# Mutational study of a minibinder against a Pandoraea pilus biosynthesis protein

The target was the toxin co-regulated pilus biosynthesis protein Q C-terminal domain-containing protein from Pandoraea.

Target sequence: MTGDTPAHSLSSAEVATSKWEVLQGASLQDGLKRWADAMGYELVWDAPYDFPIRASLVFDGDFVAAVTKLFDAYRDAGRPLQVDIYKEQRLVRVFPQDDVAYE

Starting binder sequence: SMLRILRRIRRAKRLGYRVELIPPDKDSKNPRPAYLIKFTDPKGRSSFVAVSKRTAEEVEKLLKELQ

The predicted pose of the binder on its target:
Amino acid sequence: MTGDTPAHSLSSAEVATSKWEVLQGASLQDGLKRWADAMGYELVWDAPYDFPIRASLVFDGDFVAAVTKLFDAYRDAGRPLQVDIYKEQRLVRVFPQDDVAYE
Amino acid sequence: SMLRILRRIRRAKRLGYRVELIPPDKDSKNPRPAYLIKFTDPKGRSSFVAVSKRTAEEVEKLLKELQ
């Protein structure tokens, strides 16, 4: 069966139901960057630190769900990062959970 | 500070930057989601600054003034 649409021309919802994997040995920023690049999102890493991925993990669902689950898992482990997603602008921002220093 | 941001916007516009205000998603789970200011230089390189709603309101006024 030949695909009659390129992978990128598939609807984002169809691509977004793929499995989302982060691999041990990469950083959290690197793992999220790979996901963002695949979806055409820009990543804004607005934290002064990063964390290693200590175990390979797989998440199901669309991009937003996967990113949410990933950062929920890190917060549950005591790593205080928040994520905001700007769907219309295709942008994801990562920042410290208790960051109150908005300009 | 808010004043530093407003001055940066004026300078950026003089230097030919594109300056855009990005509101948070309407369905954001964050109770105080940031607005973002996107600065794009003439070469197409972008940077972002997170601001409060209060600062974003003043930024919007300035951007309308500057067109």

All structures and binding changes below were computed, not measured.

## The binder's loop and flanking strands

The first variant was P24D+D27T+N30Q. Binder Pro24 grazed target Tyr86, Asp27 formed a salt bridge with target Lys87, and Asn30 hydrogen-bonded to target Asp84. Predicted binding fell sharply, and the binder could not be placed reliably. Disturbing these polar pairings may have loosened the loop.

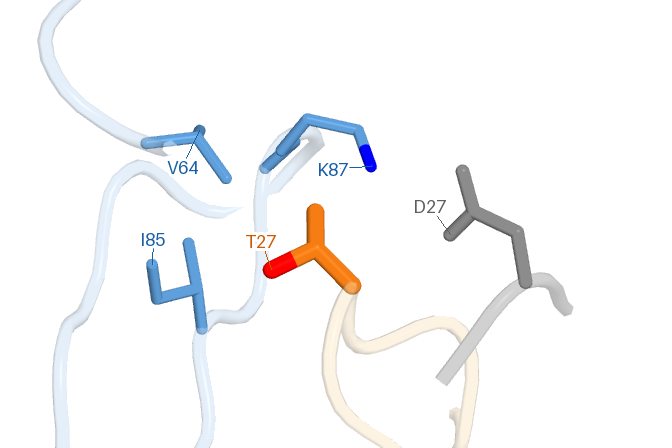
D27T overlaid on the earlier pose near target Ile85 and Lys87, with the old side chain gray, the new one orange and target residues blue. These views use one predicted model apiece and draw its polar contacts as dashes; a bond that most other predictions lack is treated as absent in the text.

D25G removed an aspartate that lay against target Tyr86 and Lys87, engaging the lysine's charge and backbone. The computed call was weakened binding relative to the running best, still the starting design. The pose became uncertain, probably because glycine offers no carboxylate and makes loops more flexible.

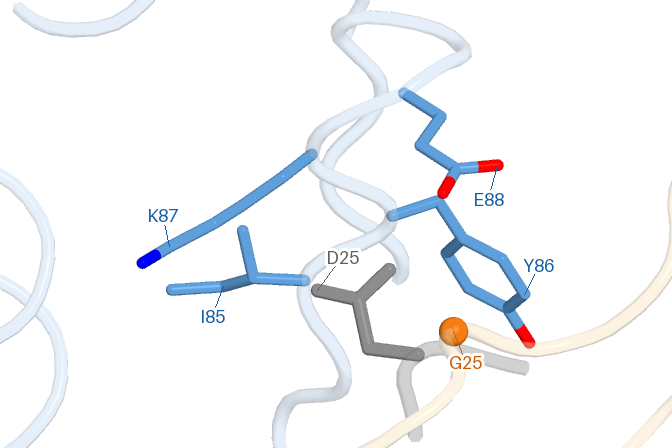
D25G beside target Tyr86, Lys87 and Glu88.

In P23L+L36Q+S52I, binder Pro23 had brushed target Tyr86, Leu36 had rested on Tyr86 and Leu91, and Ser52 had met Tyr102 and the Glu103 backbone. The predicted advantage went heavily to the running best. No dependable pose emerged; polar glutamine on a hydrophobic patch was one plausible cause.

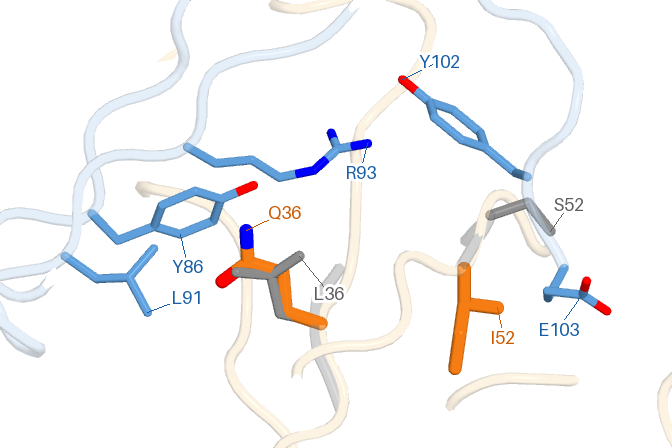
L36Q and S52I overlaid on the earlier pose near target Tyr86, Leu91, Tyr102 and Glu103.

A34V enlarged an alanine that touched target Tyr102 and hydrogen-bonded through its backbone to Tyr86. Modelled binding was much weaker than for the running best, with placement unresolved. A branched side chain probably crowded this close backbone approach.

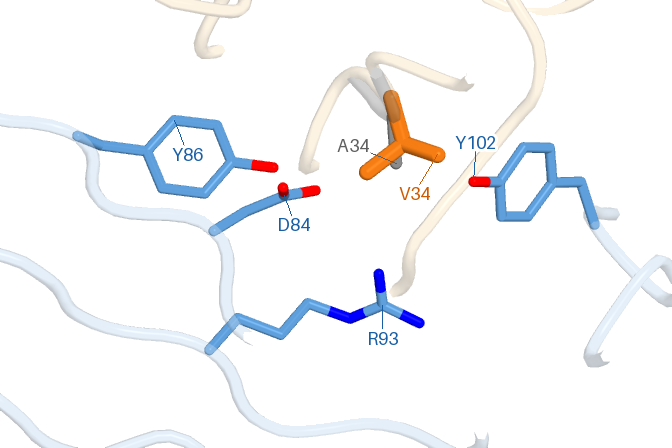
A34V overlaid on the earlier pose near target Tyr86 and Tyr102.

D27Y+F48L+V49L replaced the binder aspartate paired with target Lys87, a phenylalanine covering Glu42, Val44 and Leu91, and a valine against Glu103. Predicted affinity sank far below the running best. Without a trustworthy pose, the lost charge could not be separated from altered strand packing.

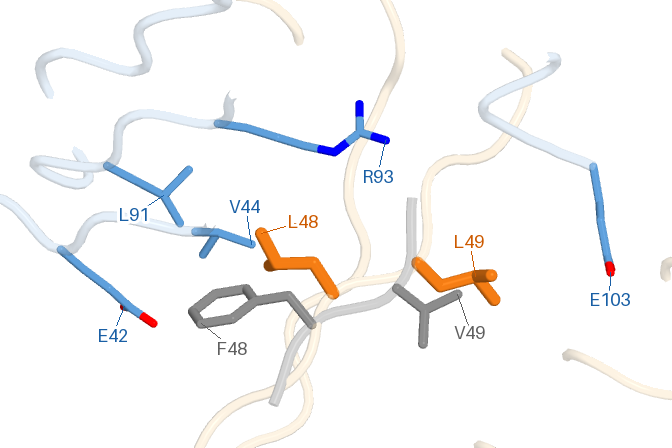
F48L and V49L near target Glu42, Val44, Leu91 and Glu103.

I22W+P24V+D27Y changed binder Ile22, which sat on target Tyr86 and Gln89, along with the peripheral Pro24 and salt-bridging Asp27. The combination was predicted to be highly detrimental, and its position was indeterminate. Tryptophan's bulk or the missing charge could have been responsible.

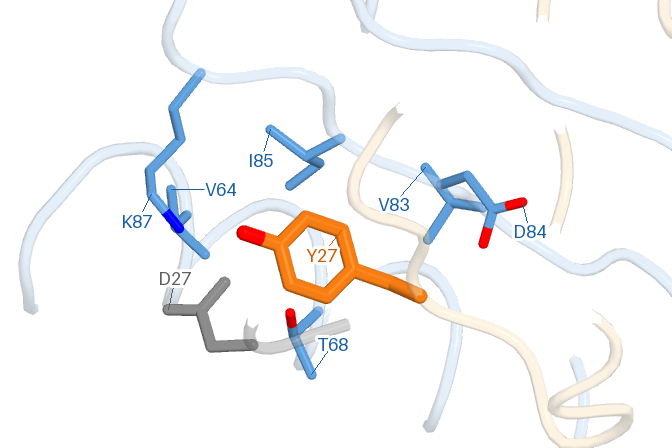
D27Y overlaid on the earlier pose near target Val64, Ile85 and Lys87.

D25Y put an aromatic ring in place of the aspartate beside target Tyr86 and Lys87. Computed binding dropped steeply, leaving no clear pose. Since glycine had also scored poorly, the site appeared to favor aspartate's compact, charged side chain.

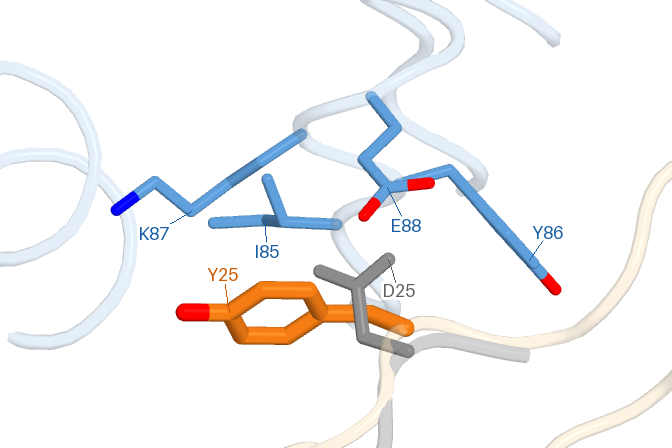
D25Y beside target Tyr86, Lys87 and Glu88.

I22L+R32S+V51S altered binder Ile22 on target Tyr86 and Gln89, Arg32 with its backbone bond to Tyr102, and Val51 against Glu103. The modelled call was greatly weakened binding. The complex was ill defined, and the contacts singled out no cause.

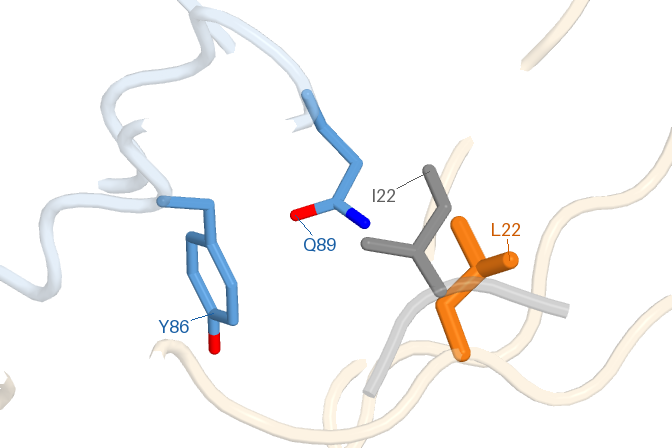
I22L beside target Tyr86 and Gln89.

I22L+R32E+A34L repeated the leucine substitution, reversed the charge of binder Arg32 near target Tyr102, and enlarged Ala34 beside Tyr86. The prediction strongly favored the running best. No pose was reliable, though crowding at position 34 would fit the A34V result.

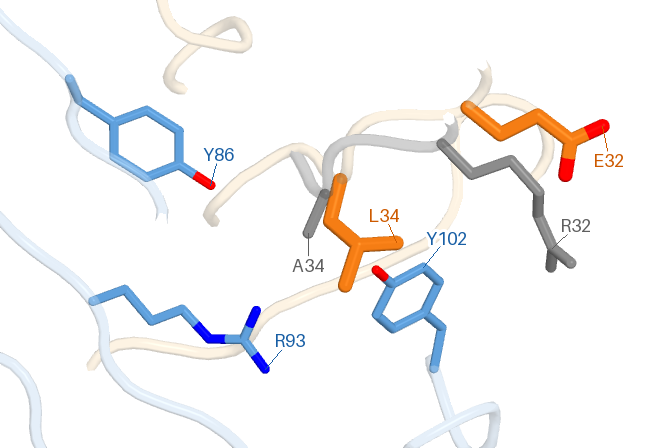
A34L and R32E overlaid on the earlier pose near target Tyr86, Arg93 and Tyr102.

## Target Glu42 and the Val83–Glu88 segment

S46R lengthened a serine on the binder's third strand that scarcely reached target Glu42. Predicted binding was stronger, and this variant became the running best. Arg46 lay against Glu42 and formed a salt bridge with it, suggesting that a long cationic side chain bridged a gap serine could not.

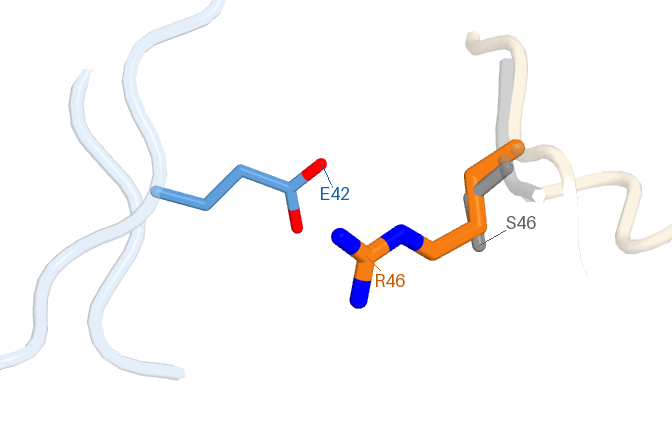
S46R beside target Glu42.

With Arg46 retained, I22V+D25V+S28T changed binder Ile22 on target Tyr86 and Gln89, Asp25 at Lys87, and Ser28, which skimmed Asp84. Expected affinity fell well below the running best, with no settled pose. Losing Asp25 was a likely contributor, given its single substitutions.

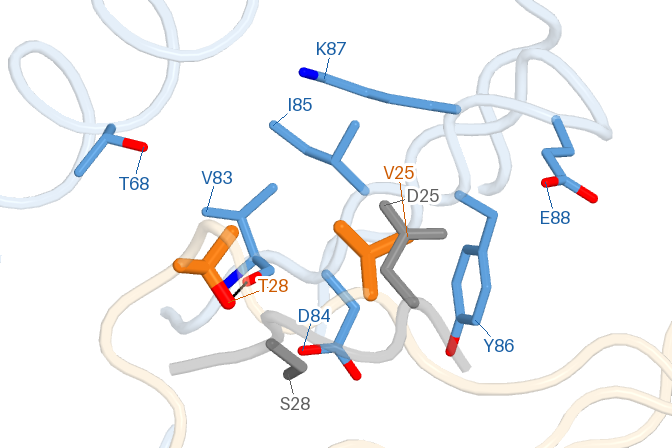
D25V and S28T near target Asp84, Tyr86 and Lys87.

In K29N+P33A+F48H, binder Lys29 had lacked a stable partner, Pro33 had grazed target Asp84, and Phe48 had covered Glu42, Val44 and Leu91. The set was predicted to be highly beneficial and became the running best.

Asn29 hydrogen-bonded to the backbone of target Val83 and Ile85 and rested on Ile85. Ala33 settled against Asp84, while His48 kept Val44 and Leu91 but left Glu42. Elsewhere, binder Lys38 gained a salt bridge to Glu42, Asn30 packed against Asp84, and Asp25 reached the Glu88 backbone. Asparagine's amide can both donate and accept hydrogen bonds, which plausibly suited the exposed strand edge, but no mutation was tested alone.

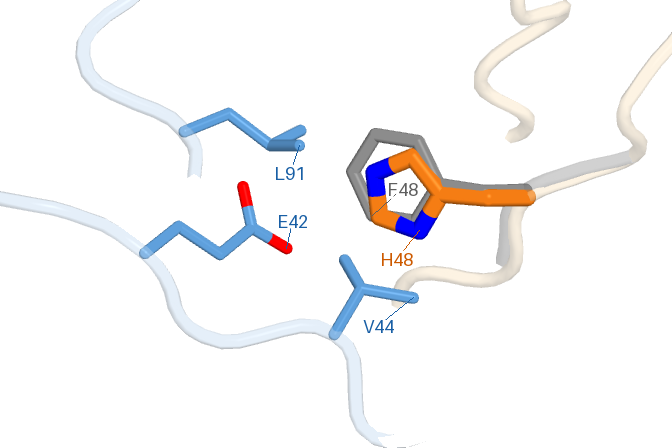
F48H near target Glu42, Val44 and Leu91.

D25A+N30M+R32K was built on that design. Binder Asp25 had bonded to the backbone of target Lys87 and Glu88, despite lying near the latter's like charge. Asn30 had engaged Asp84, and the Arg32 backbone Tyr102. Computed binding went down markedly, and placement became doubtful. Alanine and methionine presumably could not replace the side-chain hydrogen bonds.

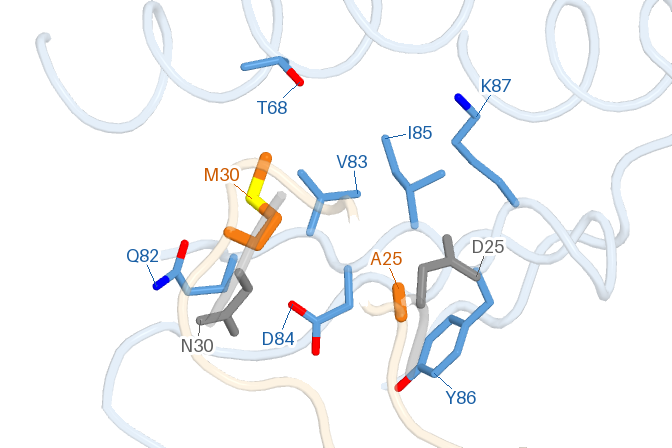
D25A and N30M near target Asp84, Tyr86 and Lys87.

## The target's C-terminal tail and neighboring strands

P24F+N30K+A50W replaced binder Pro24 at the fringe of target Tyr86, Asn30 on Asp84, and Ala50, which lightly touched Arg93 and Ala101 through Glu103. The predicted call was severely weakened binding, without a credible pose. The large rings may have been hard to accommodate, and Asn30's hydrogen bond was also at stake.

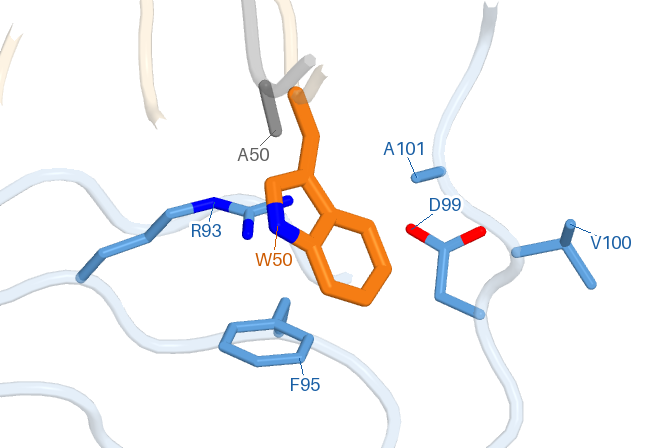
A50W near target Arg93, Val100 and Ala101.

In K38R+S52T+T55V, binder Lys38 had paired with target Glu42, Ser52 had leaned on Tyr102, and Thr55 had hydrogen-bonded to the Glu103 backbone. The modelled advantage went to the variant, which became the running best.

Arg38 kept the salt bridge and added a hydrogen bond to target Gln89. Thr52 contacted Ala101 and Glu103 and paired backbone to backbone with Tyr102, while Val55 traded a hydrogen bond for packing against Glu103. Arginine's broader reach and a snugger fit along the tail could each have helped.

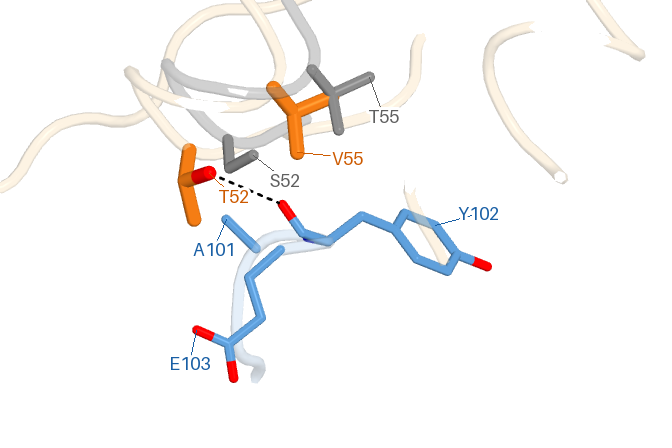
S52T and T55V near target Ala101, Tyr102 and Glu103.

A34L+R38K+R46S enlarged binder Ala34 beside target Tyr86 and reverted both arginines paired with Glu42. Predicted binding was much weaker than for the running best. Leu34 kept its backbone bond and Lys38 its salt bridge, but the Gln89 hydrogen bond disappeared and Ser46 hardly reached Glu42. Binder Asp25 also lost its Lys87 salt bridge, and Thr52 its Ala101 contact. Undoing S46R probably contributed, as may strain from the leucine.

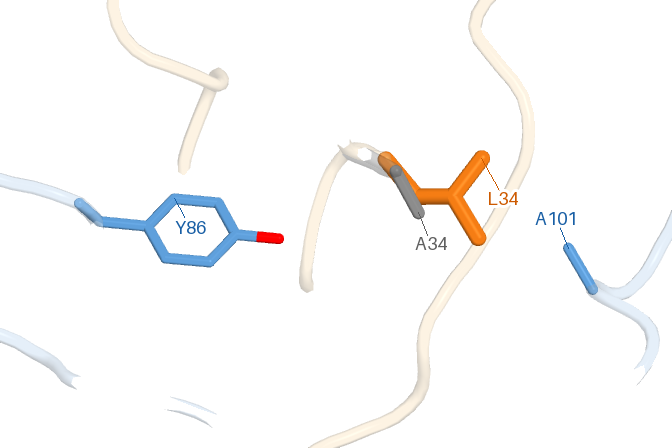
A34L near target Tyr86 and Ala101.

## What the predictions favor

The best design overall carried K29N+P33A+K38R+S46R+F48H+S52T+T55V. It was predicted to bind far better than the start, with a confidently modelled interface.

Final binder sequence: SMLRILRRIRRAKRLGYRVELIPPDKDSNNPRAAYLIRFTDPKGRRSHVAVTKRVAEEVEKLLKELQ

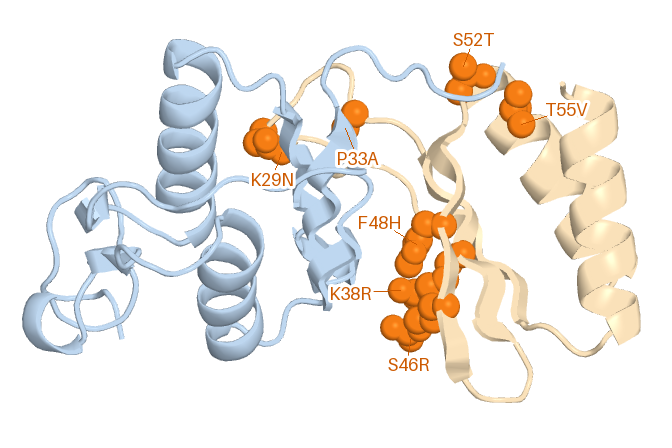
The final complex, with the target pale blue, the binder pale orange and side chains that differ from the start shown as orange spheres.

Along target Val83–Glu88, the predictions favor compact polar side chains: binder Asp25 and Asp27 for Lys87, Asn29 for the exposed backbone, and Asn30 for Asp84. Target Glu42 appears to want long cationic partners, with arginine supported directly at binder position 46 and within a combination at 38.

Binder Ile22, Leu36 and His48 cover the patch formed by target Tyr86, Leu91 and Val44. The target's tail is modelled pairing with the backbone of binder Ala50 and Thr52, with modest side chains such as Val49 and Val55 alongside.

The predictions argue most directly against replacing binder Asp25 or enlarging Ala34. Variants that changed Ile22, Asp27 or Asn30, made Leu36 polar, or put bulk at position 50 also fared poorly, although those mutations were only seen in combination.